Editing a nanobody against a Jiangella dehydratase

The target is a dehydratase from Jiangella: MTRSAPAPALVPGDLVAGDEYRLSPADLVRYAGASRDFNPLHWSPRIAAEAGLPGVIAHGTLLLGLVSRLLSRRLGDPARLTELTFRFLRPVVVPEGGVAVALEARVADRQPDSGLALTIVATVAGAGTVGRGRALVRP

The starting nanobody is: QLQLVESGGGLVQAGGSMRLSCAASGSISGYFMGWHRQAPGKQRELVAAIVDDITSYDDSVKGRFTISRDNTKNTVYLQMNSLKVEDTAVYYCARVDYRRDRIDYWGQGTQVTVSS

Modelled complex:
């Protein structure tokens, strides 16, 4: 037998990109400086505790940046990404030992002109889904 | 009103070491404290930061620079080892105003010059 099979087309549910990103409190301190978003929920355990949180929390913009990085690495051309939205469902708590944030982008549907709509899900072990997003990708 | 005064800068040969100090006129305990630098013609950039026992460094200085503090003296330090010509800059100490979520106090700066 020597026949080659055609490459399978992308269908809803197919994984387009996935990765895991580890965050530590030191990463949040660095991001606060680099982004100039100094909200103390991200670097002050005392302020986080006063707000009823078990520890400091990752910046929403940091998480969105991780999603953008995931997609850029997969797509190669950032101009292909025509829309990216992300909803934060619960805070990502970053304990002293760090936390792993898993990101997955999967096909939601095919778009006109052979584009794709992707669903992005962010998860943390022990906390479940911490965010959901949607991306539109042109061919 | 908090004042931050940097000291310890000067001329040093490449490969050498230097320690910067930032004396605060009030408490630094629990605050985000940072060392920034600005080379000629470049934007000011964060080099190292400290909050309590948590430290963070720019990749260009990691392993060579160490930020530390002494809360009893309200002083933040930057130990700089294995200095390179590229480290030449004015170094600034800063404290974040947590109510405004931005840097609220800067020192006057201290010049560090690394010669080859």
């Amino acid at each position: 037998m020597t026949r080659s099979a055609p490459a399978p087309a992308l269908v809803p549910g197919d994984l387009v990109a996935g990765d895991e990103y580890r965050l530590s409190p030191a990463d949040l301190v660095r991001y606060a400086g680099a982004s100039r978003d100094f909200n103390p929920l991200h670097w002050s355990p005392r302020i986080a505790a006063e707000a009823g949180l078990p520890g400091v929390i990752a910046h929403g913009t940091l998480l969105l940046g991780l999603v953008s990085r995931l997609l850029s690495r997969r797509l190669g051309d950032p101009a292909r990404l025509t829309e990216l939205t992300f909803r934060f469902l619960r805070p990502v708590v970053v304990p002293e030992g760090g936390v792993a944030v898993a990101l997955e982008a999967r096909v939601a549907d095919r778009q006109p002109d052979s584009g794709l709509a992707l669903t992005i899900v962010a998860t943390v072990a022990g906390a479940g889904t911490v965010g959901r997003g949607r991306a539109l990708v042109r061919p | 009103q908090l004042q931050l005064v940097e000291s310890g800068g000067g001329l040093v040969q490449a490969g050498g070491s230097m320690r910067l100090s930032c004396a605060a006129s009030g408490s630094i305990s629990g605050y985000f404290m940072g060392w920034h630098r600005q080379a000629p013609g470049k934007q000011r950039e964060l080099v190292a930061a400290i909050v309590d026992d948590i430290t963070s460094y720019d990749d260009s200085v990691k392993g060579r620079f160490t930020i530390s503090r002494d809360n009893t003296k309200n002083t933040v330090y930057l130990q700089m080892n294995s200095l390179k010509v590229e480290d030449t800059a004015v170094y600034y100490c800063a404290r974040v105003d947590y109510r405004r979520d931005r840097i609220d106090y800067w020192g006057q700066g201290t010049q560090v010059t690394v010669s080859s």

The target site combines helical residues, including P25, A26, V29, R30, G33, P40 and W43, with loop residues R36, F38 and N39. At the start, binder F32 in CDR1 lies against target V29, F38 and W43. CDR2 covers the target's P25 to R30 stretch, and CDR3 meets its F38 to W43 stretch.

Numbering is sequential along each chain, with no antibody scheme. Each candidate edits the incumbent, the best binder so far, and is compared with it. All structures and binding changes are computed predictions, not measurements.

Problem: What do G30→P and F32→V do together in CDR1?

Solution: They bring a large predicted loss, with no reliable pose. Valine probably cannot span target V29, F38 and W43 as the ring does, and proline restricts a flexible backbone position. Either could be responsible.

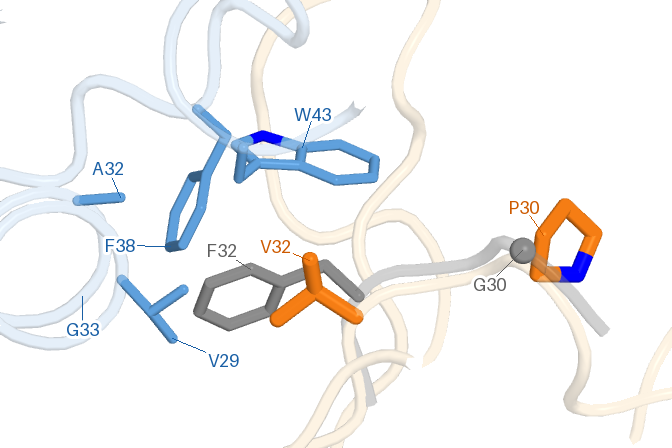
G30→P and F32→V, with old side chains gray, new ones orange, and target residues including V29, F38 and W43 blue. Each close-up shows one of several predicted models, with close polar atoms joined by dashes; only those that persist from model to model count as bonds in the text.

Problem: How does F32→Y fare alone?

Solution: It is predicted to bind far worse. Tyrosine adds only a hydroxyl, yet the binder's placement becomes uncertain, so contacts cannot explain the result.

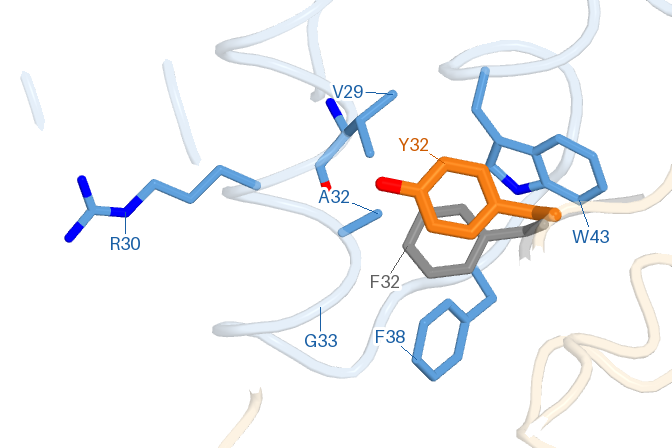
F32→Y laid onto the earlier pose, near target V29, G33, F38 and W43.

Problem: What follows from S56→A in CDR2?

Solution: A predicted gain makes this the incumbent. Serine's hydrogen bond to the target A26 backbone gives way to packing on A26, while contact with V29 and R30 remains. Binder F32 now reaches target A32 and G33, and binder L46 meets target R30, which loses its salt bridge to binder D59. A snugger fit seems to outweigh both polar losses.

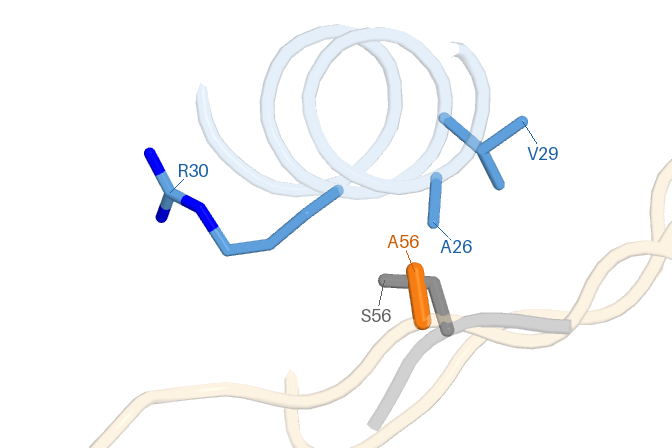
S56→A beside target A26, V29 and R30.

Problem: Does I103→M in CDR3 help or hurt?

Solution: It is expected to hurt greatly. Both side chains touch target F38, but binder F32 loses target G33 and binder L46 loses target R30 and A34, although the salt bridge returns. Branched isoleucine may seat the binder better than flexible methionine.

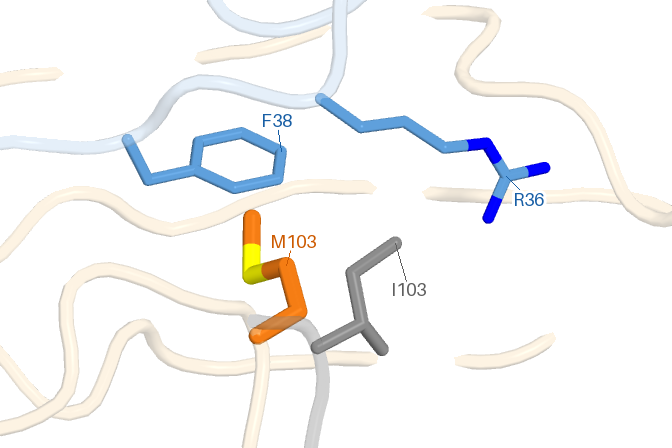
I103→M beside target R36 and F38.

Problem: What about Y57→D in CDR2 with R102→Y in CDR3?

Solution: The pair is predicted to bind worse. Position 57 goes from grazing target R30 to a backbone hydrogen bond with it, and position 102 stays at the fringe of target F38. Binder Y98 loses target P40, but neither edit can be singled out.

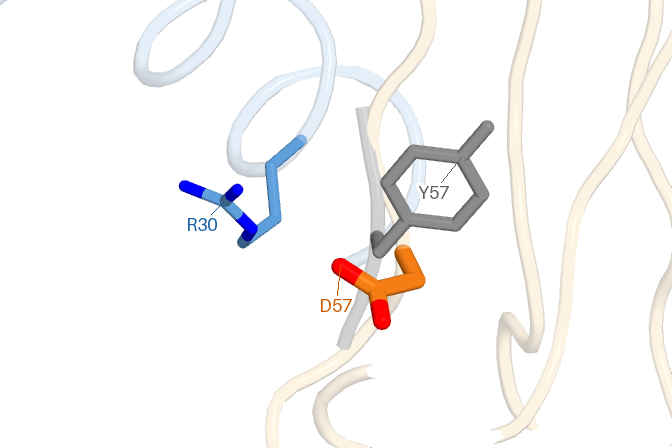
Y57→D beside target R30.

Problem: What does F32→Y do with binder A56 in place?

Solution: It is predicted to stabilize the complex and is carried forward. The ring still rests on target V29, A32, F38 and W43, and tyrosine adds hydrogen bonds to the backbone of V29 and G33. Only position 56 distinguishes this from the earlier tyrosine candidate, so alanine may let the hydroxyl sit where it finds partners.

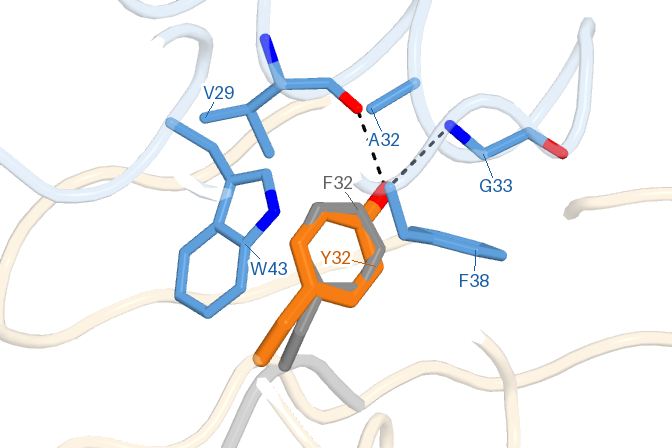
F32→Y among target V29, A32, G33, F38 and W43.

Problem: How do I54→T and Y57→D affect binding?

Solution: The prediction is essentially unchanged, and the incumbent stays. Threonine keeps target P25 and A26 but loses V29, while position 57 remains marginal. Binder Y98 trades target P40 for R46 and I47, perhaps compensating.

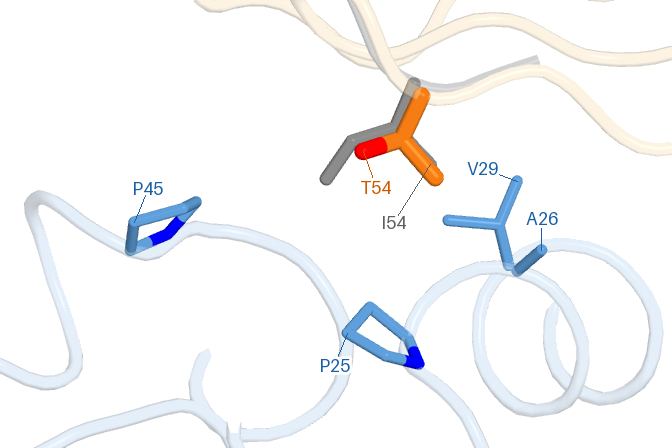
I54→T near target P25, A26 and V29.

Problem: What happens with D101→G in CDR3?

Solution: The predicted loss is large. Aspartate lies against target N39, whereas the glycine variant has no dependable pose. Removing the side chain may both cost that contact and loosen the loop.

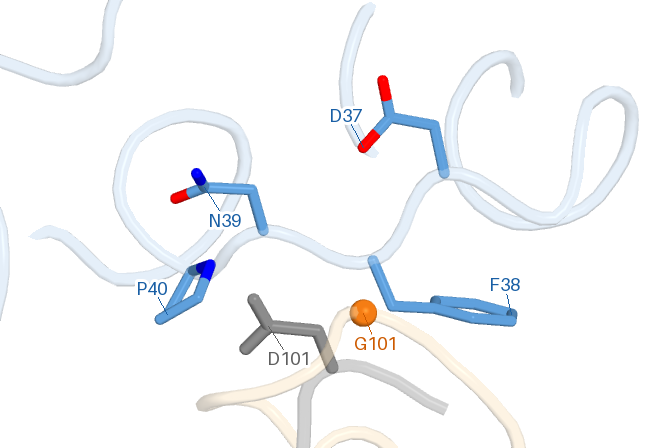
D101→G laid onto the earlier pose, near target F38, N39 and P40.

Problem: What comes of pairing V51→P in CDR2 with V96→T in CDR3?

Solution: They are predicted to destabilize the complex severely, leaving its geometry unclear. Binder V51 covers target V29 and W43, and binder V96 meets target F38. Proline could distort the backbone, or threonine's hydroxyl could suit the aromatic surface poorly.

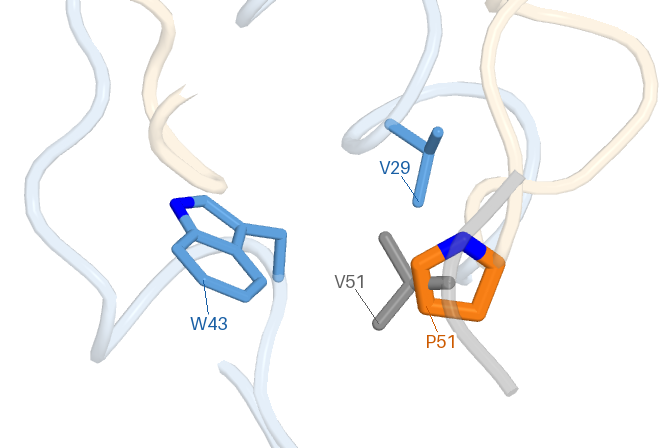
V51→P laid onto the earlier pose, near target V29 and W43.

Problem: How does Y32→V compare with the incumbent?

Solution: It is predicted to bind much worse. The binder adopts a different pose, with valine touching target P40 in place of all tyrosine's partners. Valine appears too short to anchor the original arrangement.

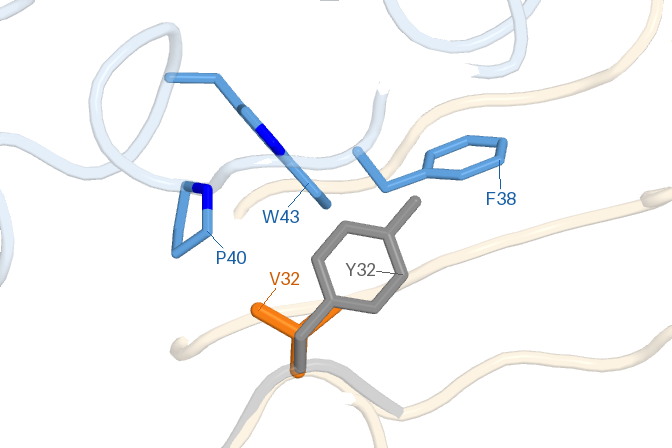
Y32→V near target F38, P40 and W43, with the old binder laid onto the new pose.

Problem: What is the effect of A49→V in CDR2 with R102→W?

Solution: A large predicted loss results, and no pose can be trusted. The original residues only brush target V29 and F38, respectively. Added bulk might disturb the binder's shape, but those faint contacts do not reveal the cause.

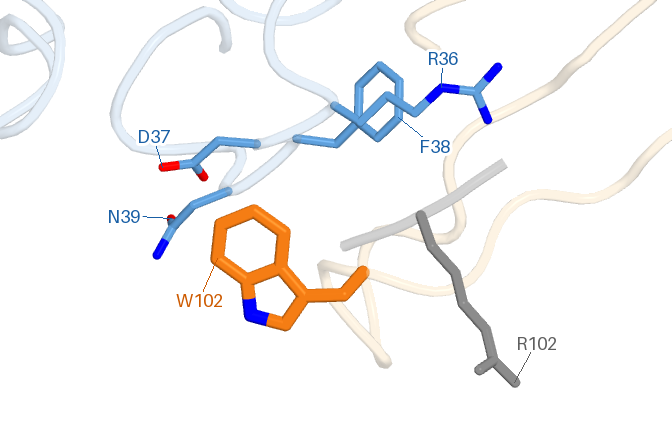
R102→W near target R36, F38 and N39.

Problem: Where do Y32→F and I54→S lead?

Solution: Together they are expected to hurt badly, and the binder cannot be placed with confidence. Phenylalanine lacks the hydrogen-bonding hydroxyl, while serine offers less nonpolar surface to target P25, A26 and V29. Both may contribute.

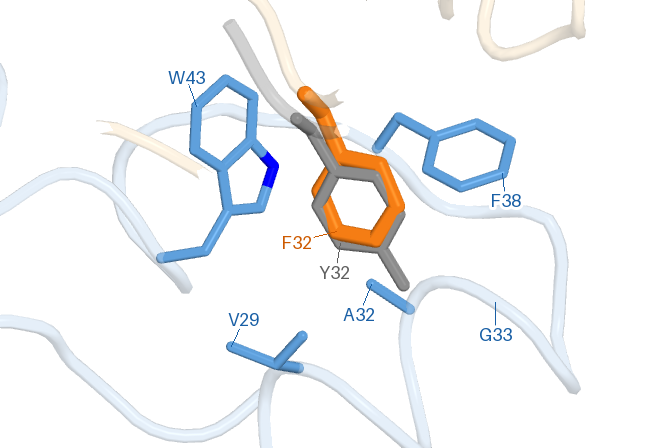
Y32→F near target V29, G33, F38 and W43.

Problem: What do Y98→A and D101→R do in CDR3?

Solution: This candidate is predicted to bind better and becomes the incumbent. Alanine retains target P40 and W43, suggesting that a ring is unnecessary there. The longer arginine keeps target N39 and adds P40. Binder L46 also gains target A34, and binder I103 gains target R36. The credit belongs to the pair.

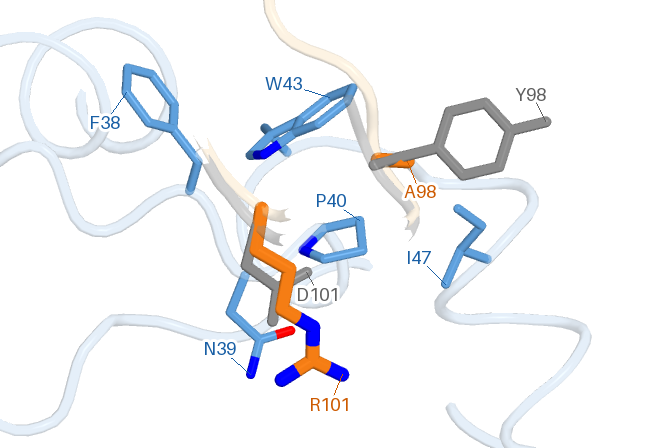
Y98→A and D101→R near target N39, P40 and W43.

Problem: How does A56→Q fare alongside V96→T?

Solution: The complex is predicted to be much less stable, with no settled pose. Glutamine may crowd target A26, V29 and R30, where alanine fits. However, both candidates carrying V96→T fare poorly, so its polarity beside target F38 could also be the cause.

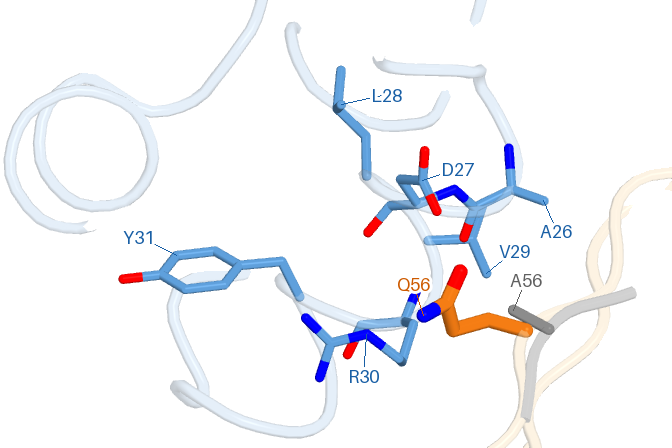
A56→Q laid onto the earlier pose, near target A26, V29 and R30.

Problem: What does Y32→M do?

Solution: Predicted binding is about level, so tyrosine stays. Methionine gives up the hydrogen bonds and target A32 but still spans V29, F38 and W43. A long, adaptable nonpolar chain apparently can make up for those bonds.

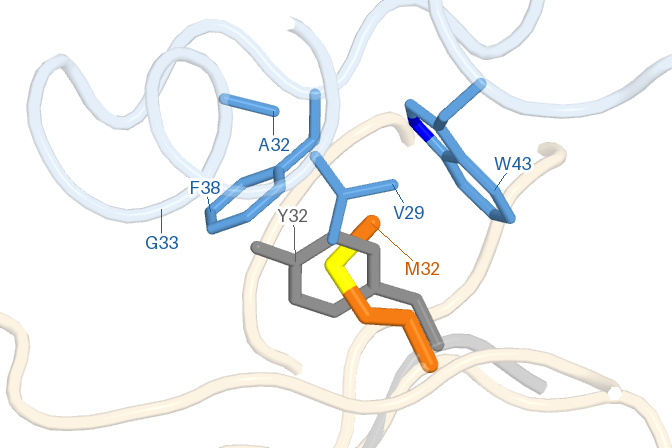
Y32→M among target V29, F38 and W43.

Problem: And Y32→I combined with T55→V in CDR2?

Solution: The result is a predicted loss. Isoleucine holds target F38 and W43 but loses V29, A32 and the hydrogen bonds. Position 55 only skims target A26 either way, making the shorter reach at 32 the likelier cause, though it is not isolated.

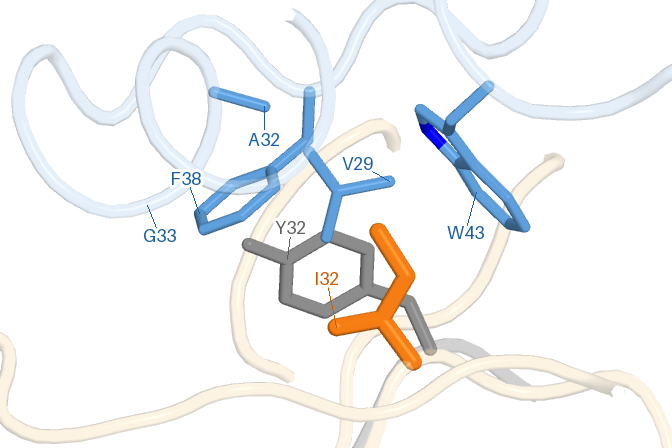
Y32→I near target V29, F38 and W43.

Problem: How does R101→K compare?

Solution: It is a predicted tie, and arginine is kept. Lysine meets the same target residues, N39 and P40, so either long, positively charged side chain seems to serve.

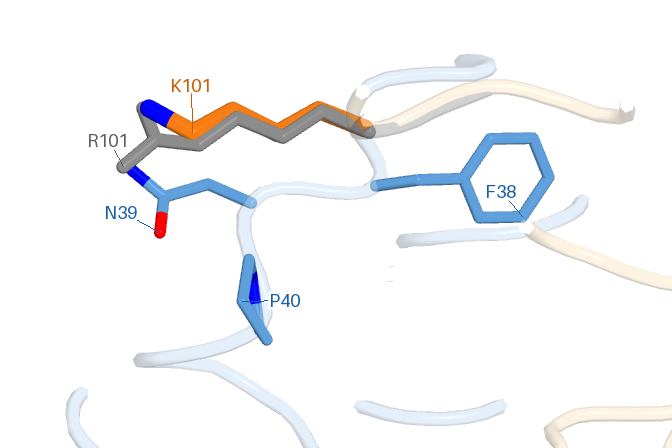
R101→K beside target F38, N39 and P40.

Problem: What happens when Y32→F accompanies R101→G?

Solution: The combination is expected to hurt. Phenylalanine preserves the ring's packing without its hydrogen bonds, and glycine hardly reaches target N39 and P40. Binder L46 also loses target R30 and A34, and binder I54 loses target V29, suggesting a looser fit overall.

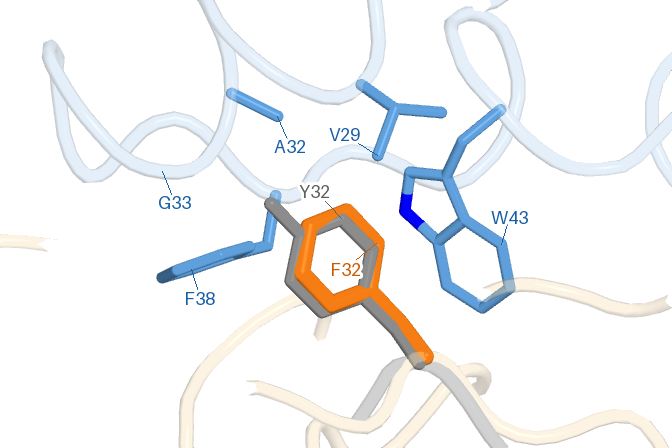
Y32→F among target V29, A32, G33, F38 and W43.

The best design overall carries F32→Y, S56→A, Y98→A and D101→R. It has a confidently modelled interface and is predicted to bind far better than the start: QLQLVESGGGLVQAGGSMRLSCAASGSISGYYMGWHRQAPGKQRELVAAIVDDITAYDDSVKGRFTISRDNTKNTVYLQMNSLKVEDTAVYYCARVDARRRRIDYWGQGTQVTVSS

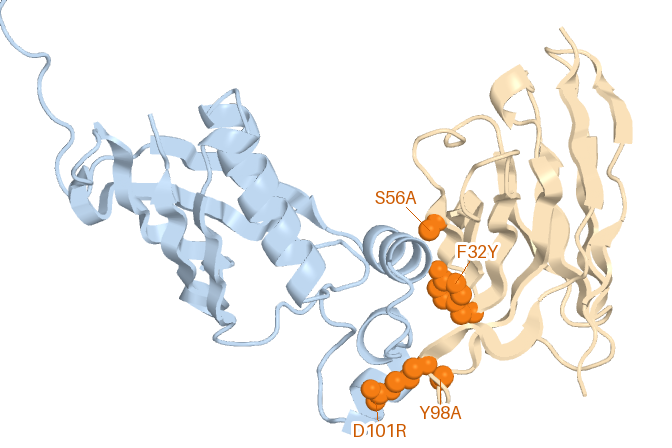
The whole final complex, with the target pale blue, the binder pale orange and the side chains that differ from the start as orange spheres.

Against this target, the predictions favor a side chain at binder position 32 that spans target V29, F38 and W43. Tyrosine, which also bonds to the helix backbone, beats phenylalanine when binder position 56 is alanine, but fares far worse when it is serine. Methionine does about as well as tyrosine.

Around that anchor, the favored binder is largely nonpolar. Its L46, V51, I54 and small A56 cover the target helix from P25 to A34, and its V96 and I103 meet target F38. A small residue at binder position 98, paired with arginine or lysine at 101, suits target N39, P40 and W43. Framework residues R44 and W106 also contact target R36, though no candidate tests them.

The predictions disfavor valine at binder position 32, methionine at 103 and glycine at 101. Isoleucine at 32, proline at 30 or 51, serine at 54, glutamine at 56, threonine at 96 and bulkier residues at 49 or 102 also call for caution, although that evidence comes only from paired edits.